# An antibody Fv against a cubilin CUB domain

The target is a CUB domain of rat cubilin: CGGILSGTQGTFAYHSPNDTYIHNVNCFWIVRTDEEKVLHVTFTFFDLESASNCPREYLQIHDGDSSADFPLGRYCGSRPPQGIHSSANALYFHLYSEYIRSGRGFTARWEAK

The starting Fv, with heavy (HC) and light (LC) chains each numbered sequentially: VH: QVQLQESGPGLVKPSETLSLTCTVSGFSVEYPGWHWVRQAPGKGLEWLGVIIQGGRTYYNTPFTSRLTISVDTSKNQFSLKLSSVTAADTAVYYCARYKSSYFGHWGQGTLVTVSS VL: EIVLTQSPDFQSVTPKEKVTITCRASQSIGSRLHWYQQKPDQSPKLLIKHASTLQSGIPSRFSGSGSGTDFTLTINSLEAEDAATYYCQQLANGSPTFGQGTKLEIK

Here is the predicted structure of the unmutated complex.
Amino acid sequence: CGGILSGTQGTFAYHSPNDTYIHNVNCFWIVRTDEEKVLHVTFTFFDLESASNCPREYLQIHDGDSSADFPLGRYCGSRPPQGIHSSANALYFHLYSEYIRSGRGFTARWEAK
Amino acid sequence: QVQLQESGPGLVKPSETLSLTCTVSGFSVEYPGWHWVRQAPGKGLEWLGVIIQGGRTYYNTPFTSRLTISVDTSKNQFSLKLSSVTAADTAVYYCARYKSSYFGHWGQGTLVTVSS
Amino acid sequence: EIVLTQSPDFQSVTPKEKVTITCRASQSIGSRLHWYQQKPDQSPKLLIKHASTLQSGIPSRFSGSGSGTDFTLTINSLEAEDAATYYCQQLANGSPTFGQGTKLEIK
């Protein structure tokens, strides 16, 4: 799971398999585009464990290409993250789960602007 | 060309609120990366805070109780309010746009003096 | 918090000389170190990004090097217009920090 994505647009996703569950999920995506462009991300599916402060299952997003870059937010629950833009040409995504149930995950579409 | 311009009063009395506005042209404030940085006379640069999408803010620790940064998309502006000021808040205040991990665009700066 | 320590704090320099300014980070920051020039009564101006990449429009006499914790800004053949204060800057965990500055004056 995870990877480095480049170009002007694309999609990426994680979907837990049907009738199974996975322990200790750690997946990382970097989306990178041309130096002078910015990124916009929308989620067409998003369903993670809903809990205050997302302690056990979350998607964390950083404005840049590493976890050292400025954090945009930590997201869980069934409401898709809204208004995800980068300040420059990269975004970093970290999916963490102690235990991910069947049918959970997300689908993201991204576009360079 | 992205351009940033600070505006606001140059003199503020102690205990009052310092209020500044940064007007942005050539780029929309709806994108993230709008920062305030200040510089006391003869001193170095000090980061104050940032506003990103959804109205989320992150403030440098010493300022968390006094600092408010906001955005007005209809005017393409973002703003700084620093409450309960003292003489230690006398500085040149810069607005700046973060790009990747560096500040690529800066306003020209505005001096704010806190004096009785 | 990552602390950046510059050296020297001040240097009086002669035109045409090579000048070296250092910046040390309190922990490794990879190549996420940037250099700015600030002349009196002006805003900071980006010189070097990502430790060694020269910003467009900056004279080639400026160069940067280093990674991890130790970084260097070099001015080859100093010119009078280079009298300014120089700052290094990094960003980690949403908290940018600046070095304390290095002031260069022309002798």

All structures and binding effects here are computed, not measured, and may be mistaken.

## Round 1

With HC Q53N, HC K99R and LC G94T in place, predicted binding stays about level. HC Asn53 trades packing on target Gly83 for a hydrogen bond to its backbone, HC Arg99 bonds to the target's Glu35 backbone, and LC Thr94 rests against target Phe70 and Pro71. These added contacts bring no evident benefit, and the starting design remains the baseline.

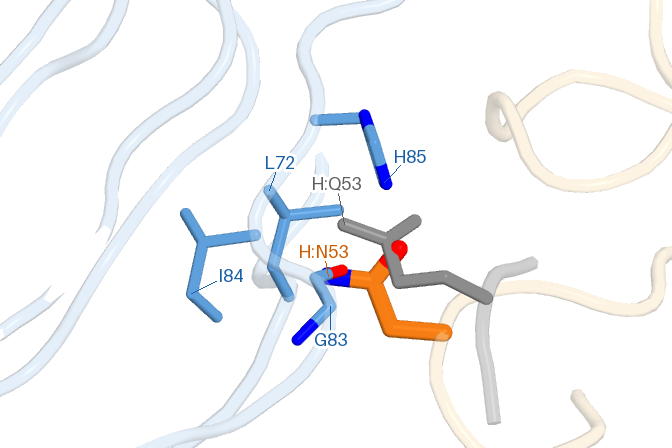
HC Q53N near target Gly83 and His85, with the old side chain gray, the new one orange and target residues blue. Only one of the repeated predictions is pictured each time, with dashes for its possible hydrogen bonds; the text goes by what most predictions agree on, which may be fewer bonds.

## Round 2

After HC Y31T, I52M and S101R, modelled binding moves sharply downward. In the baseline, HC Tyr31 lies against target Val38 and His85, HC Ile52 meets target Phe70 and Leu72, and HC Ser101 grazes target Asp69. The variant cannot be placed reliably, so disrupted hydrophobic packing is only a possible cause.

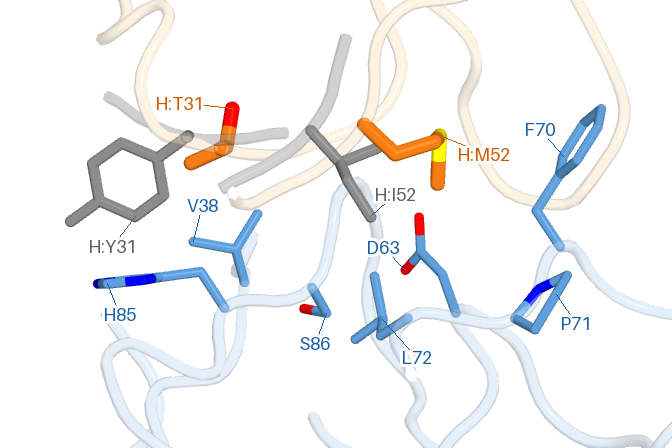
HC I52M and Y31T with target Val38, Phe70, Leu72 and His85.

## Round 3

Scoring HC Y58L, HC S100F and LC G94A predicts much poorer binding. The mutations remove the HC Tyr58 ring from target Phe70 and enlarge two small residues that skim the target. Crowding is plausible, but there is no dependable structure to show it.

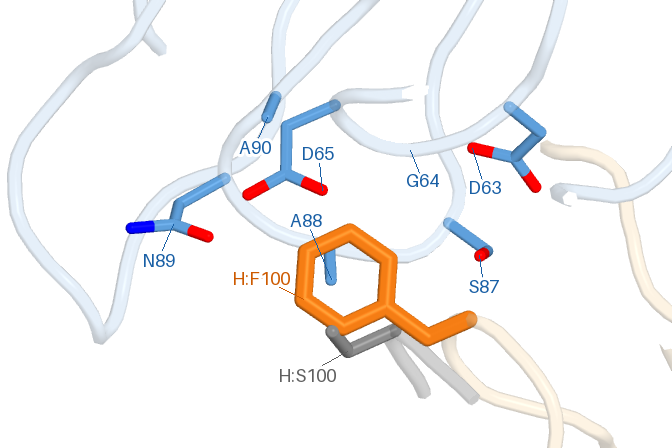
HC S100F near target Asp63, Ser87 and Ala88.

## Round 4

Against the baseline, the variant with HC Q53H, HC R56T and LC R32N loses heavily on predicted affinity. Originally, HC Gln53 touches target Gly83, HC Arg56 bonds to the target's Leu72 backbone, and LC Arg32 forms salt bridges with target Asp65 and Asp69. The new arrangement is uncertain, but removing positive charge beside these aspartates is probably costly.

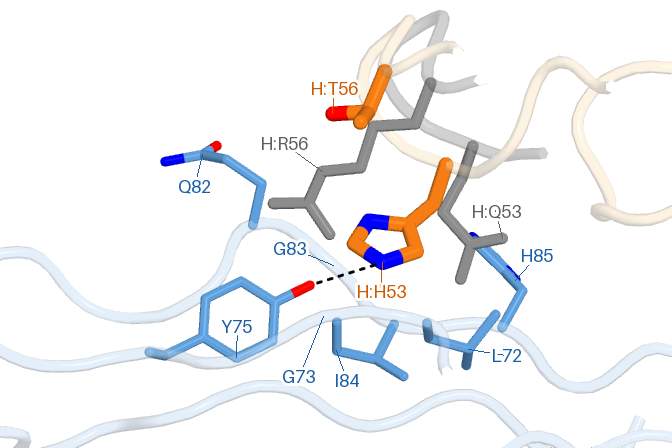
HC Q53H and R56T with target Leu72 and Gly83.

## Round 5

Assessed with HC Q53N and LC N93G, the binder is predicted to underperform the baseline. LC Asn93 only brushes target Ala68 and Pro71, and the variant's placement is unresolved, so contacts do not explain the drop. HC Q53N is tolerated in round 1, which casts some suspicion on the flexible glycine.

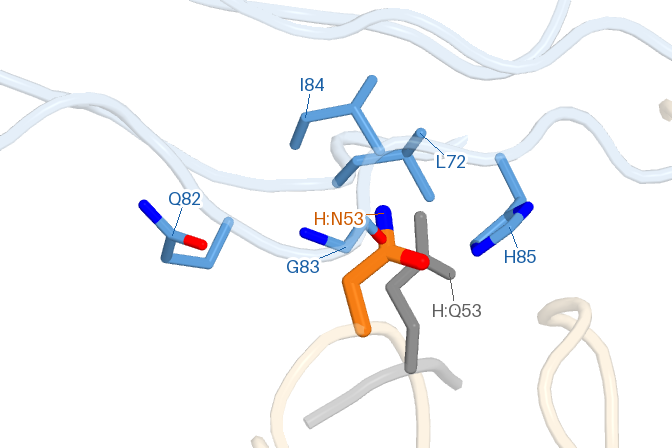
HC Q53N beside target Gln82, Gly83 and His85.

## Round 6

With HC Y31H, HC Y98I and LC R32Y in place, computed binding falls steeply. No trustworthy complex emerges. However, isoleucine cannot reproduce the hydrogen bond from HC Tyr98 to the target's Asp63 backbone, and LC Tyr32 cannot form salt bridges, a loss shared with round 4.

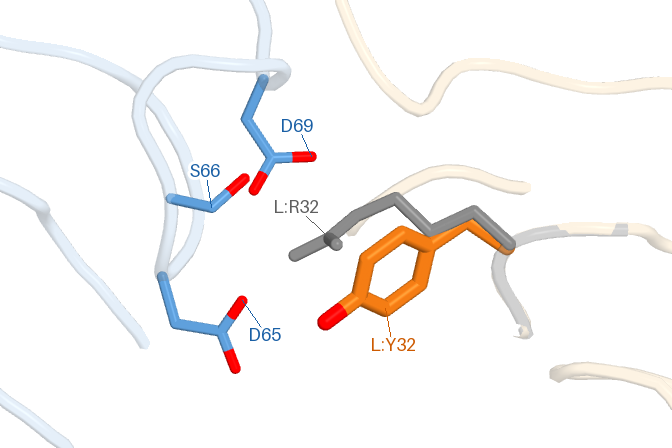
LC R32Y, laid onto the earlier design's pose, with target Asp65, Ser66 and Asp69.

## Round 7

Per the model, binding after HC Y31W, HC R56A and LC R32F moves far downward. A bulkier ring replaces the one against target Val38, and two hydrogen-bonding arginines disappear. The geometry is uncertain, but every replacement of LC Arg32 accompanies a large loss, suggesting that its charge matters.

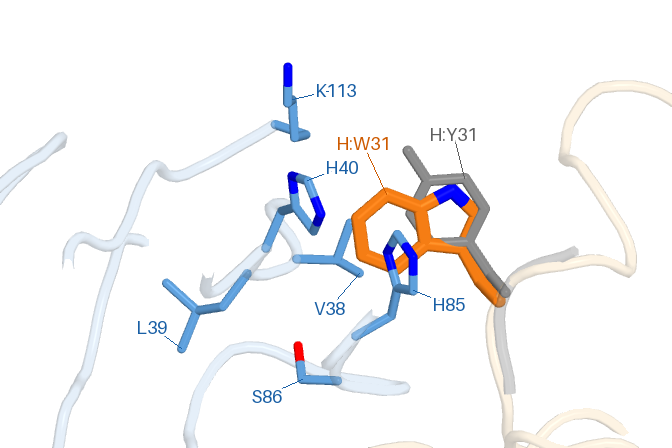
HC Y31W near target Val38 and His85.

## Round 8

Scoring HC Y98T, HC S100G and LC A92V predicts better binding, and this variant becomes the baseline. In CDR-H3, HC Thr98 gives up the bond to target Asp63, while the HC Gly100 backbone gains one to target Ser87. Glycine may let the loop settle closer, though its effect is not isolated. LC Val92, like the alanine, hardly reaches target Ala68. Elsewhere, HC Phe27 gains packing against target Val38, and LC Leu91 loosens from target Phe70.

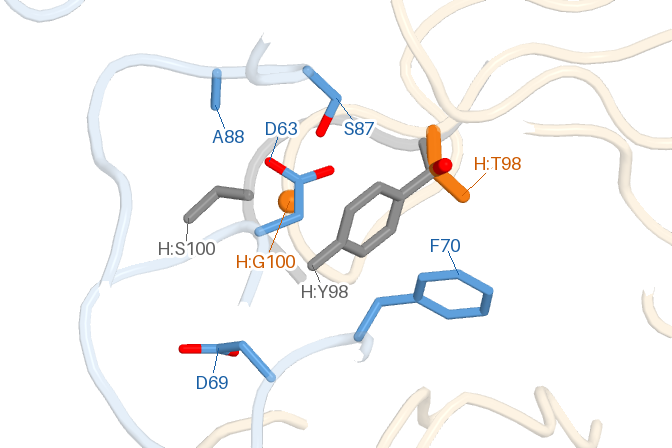
HC S100G and Y98T with target Asp63, Ser87 and Ala88.

## Round 9

Against the new baseline, the variant with HC T98I, HC G100S and LC G94F loses badly on expected affinity. Restoring serine may disturb the backbone bond to target Ser87, and LC Phe94 may crowd target Phe70. Without a credible structure, both ideas remain conjecture.

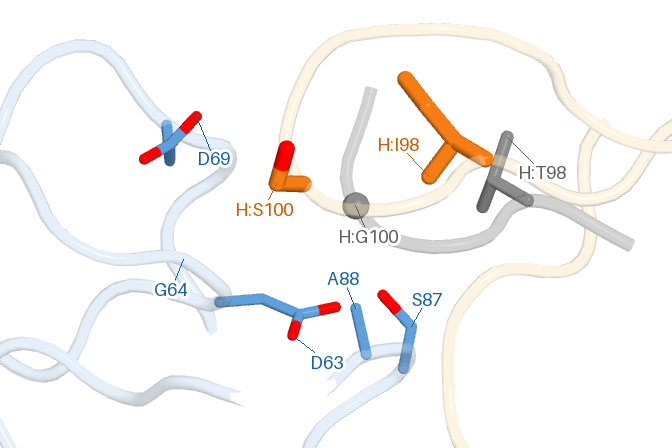
HC G100S and T98I near target Asp63 and Ser87.

## Round 10

Assessed with HC V50N and LC L91F, the binder outperforms the baseline in the prediction, and both mutations carry forward. In CDR-L3, LC Phe91 presses against target Phe70, which the leucine only grazed, while HC Asn50 keeps the valine's contact with that ring. Aromatic packing plausibly outweighs the loss of the previous baseline's hydrogen bonds from HC Gln53 to target Gly83 and His85, and from HC Arg56 to target Tyr75.

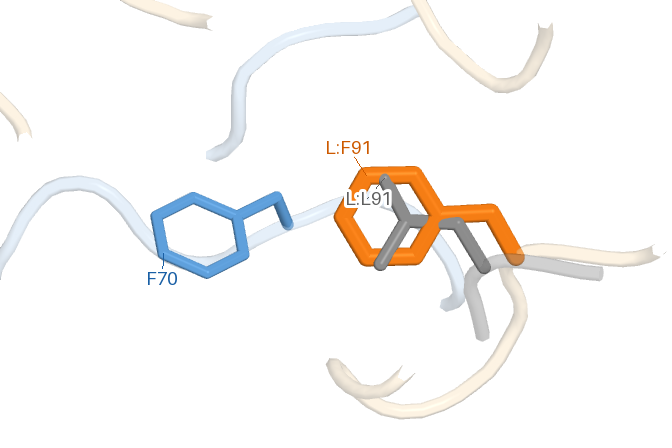
LC L91F with target Phe70.

## Round 11

With HC P32A and Q53N in place, predicted binding falls sharply. HC Pro32 in CDR-H1 nestles against target Leu72, His85, Ser86 and Ser87, whereas HC Gln53 is now marginal. The variant's position is unclear, but losing proline's packing and rigidity seems the likelier cause.

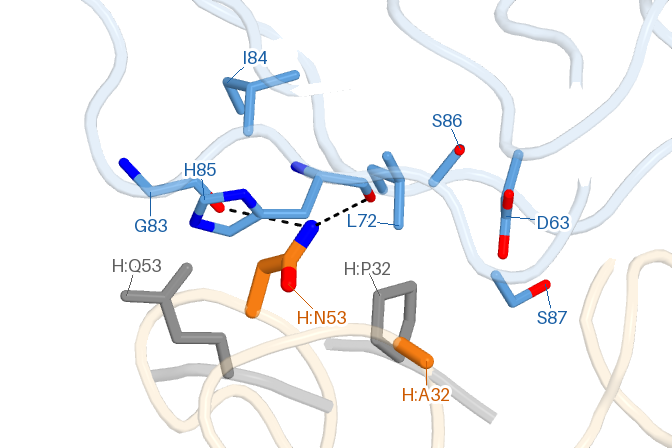
HC P32A and Q53N with target Gly83, His85, Ser86 and Ser87.

## Round 12

After HC P32A, Q53N and K99R, modelled binding moves far below the baseline. Replacing HC Lys99, which lightly touches target Glu35, Ser87 and Ala88, does not rescue the previous pair of mutations, and the complex again lacks a reliable geometry.

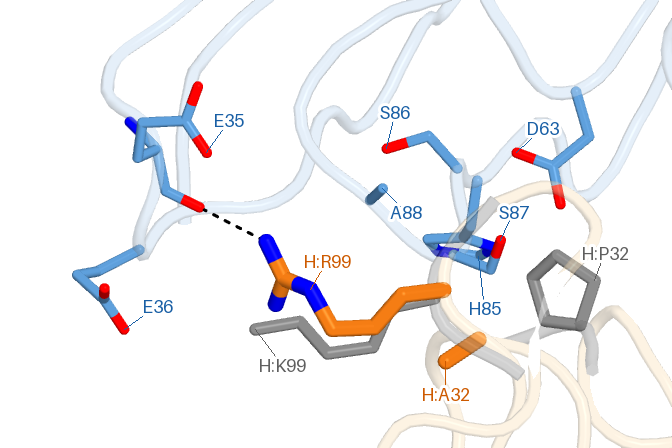
HC P32A and K99R with target Glu35, His85 and Ala88.

## Round 13

Scoring HC I52L, HC R97N and LC F91L predicts far poorer binding. HC Leu52 preserves contact with target Phe70 and Leu72. However, HC Asn97 loses the arginine's packing and hydrogen bond at target Ser87, LC Leu91 scarcely reaches target Phe70, and a salt bridge from LC Lys49 to target Glu35 disappears. Shorter side chains probably cost more than is recovered by new contacts from HC Lys99 to target Ser87 and from LC Val92 to target Ala68.

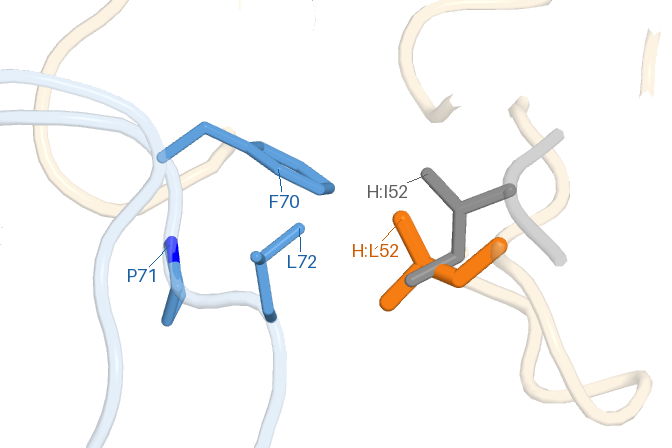
HC I52L with target Phe70, Pro71 and Leu72.

## Round 14

Against the baseline, the variant with HC P32H, LC F91M and LC V92Y loses on computed affinity. HC His32 bonds to target Asp63 but no longer covers target His85. LC Met91 still meets target Phe70, and LC Tyr92 and LC Asn93 settle against target Ala68. The decline may reflect the missing LC Phe91 ring, the lost HC Asn50 contact with target Phe70, or the broken bridge between LC Lys49 and target Glu35.

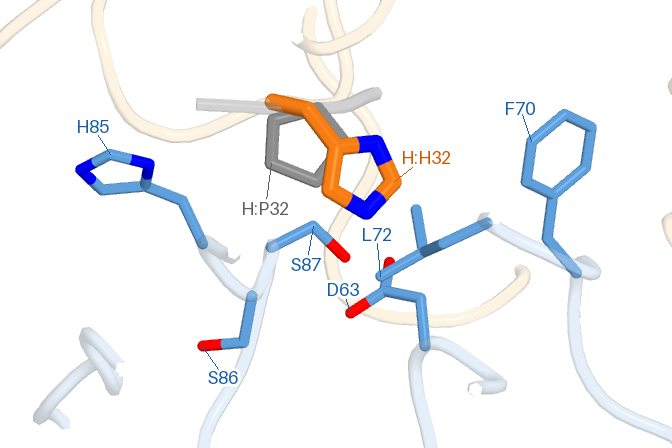
HC P32H with target Asp63, Leu72, His85 and Ser87.

## Round 15

Assessed with HC Y58F and K99R, the binder is expected to perform much like the baseline, and neither mutation is kept. HC Phe58 retains contact with target Phe70, suggesting that the hydroxyl is dispensable. HC Arg99 bonds to the backbone of target Glu35 and Lys37 and leans on target Ala88, without evident net benefit.

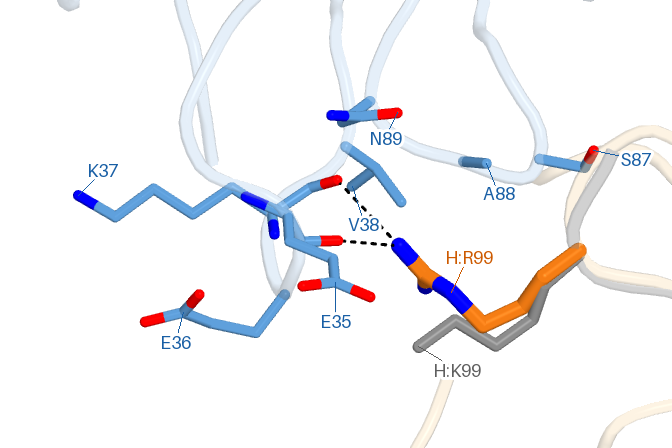
HC K99R with target Glu35, Lys37 and Ala88.

## Round 16

With HC Q53N, HC K99R and LC G94T in place, predicted binding rises, and all three are kept. HC Arg99 again bonds to the target backbone that lysine only skimmed, and LC Thr94 adds packing against target Pro71. HC Asn53 makes no lasting contact, and HC Asn50 loses its packing against target Phe70. The same mutations tie in round 1, so their value appears to depend on the changes adopted since.

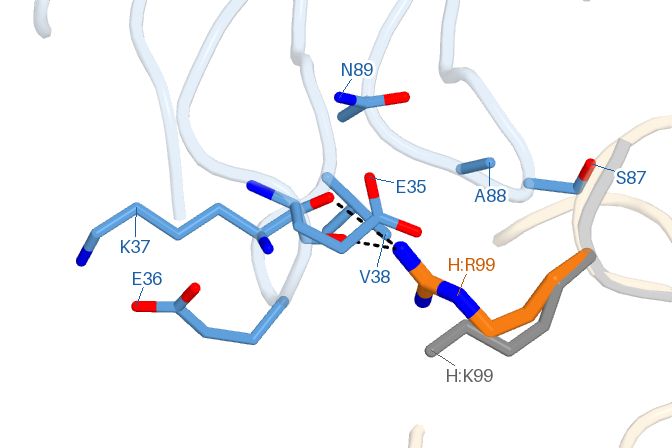
HC K99R beside target Glu35, Glu36, Lys37 and Ala88.

## What the predictions favor

The best design carries HC V50N, Q53N, Y98T, K99R and S100G with LC L91F, A92V and G94T. Its interface is confidently modelled, and it is predicted to bind far better than the starting Fv.

Its sequence: VH: QVQLQESGPGLVKPSETLSLTCTVSGFSVEYPGWHWVRQAPGKGLEWLGNIINGGRTYYNTPFTSRLTISVDTSKNQFSLKLSSVTAADTAVYYCARTRGSYFGHWGQGTLVTVSS VL: EIVLTQSPDFQSVTPKEKVTITCRASQSIGSRLHWYQQKPDQSPKLLIKHASTLQSGIPSRFSGSGSGTDFTLTINSLEAEDAATYYCQQFVNTSPTFGQGTKLEIK

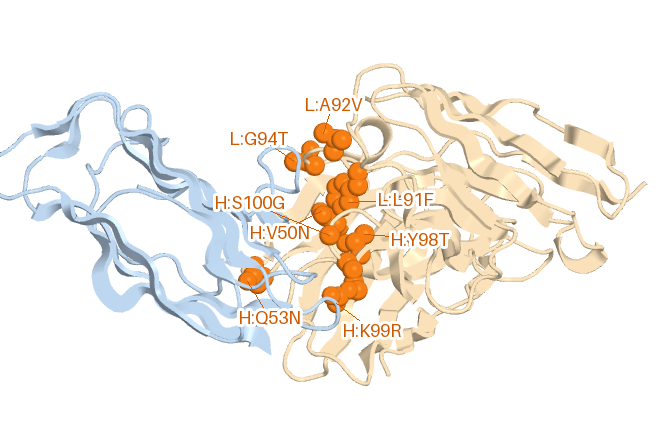
The final complex, with the target pale blue, the binder pale orange and side chains that differ from the start as orange spheres.

Because mutations come in groups, single-position preferences are inferences. The predictions favor aromatic and aliphatic side chains around target Phe70, supplied by LC Phe91, HC Tyr58 and HC Ile52, with compact LC Thr94 on target Pro71. The rings of HC Phe27 and HC Tyr31 cover target Val38, and rigid HC Pro32 fits against target His85 through Ser87.

Acidic target residues call for positive partners: LC Arg32 for Asp65 and Asp69, and LC Lys49 for Glu35. Exposed target backbone suits long hydrogen-bond donors, with HC Arg56 reaching Leu72, HC Arg97 reaching Ser87, and HC Arg99 reaching Glu35 and Lys37. Small HC Gly100 adds its own backbone bond to target Ser87.

The predictions disfavor combinations that replace LC Arg32, HC Tyr31 or HC Pro32, shorten HC Arg56 or HC Arg97, or strip aromatic rings from around target Phe70, even when new contacts form elsewhere.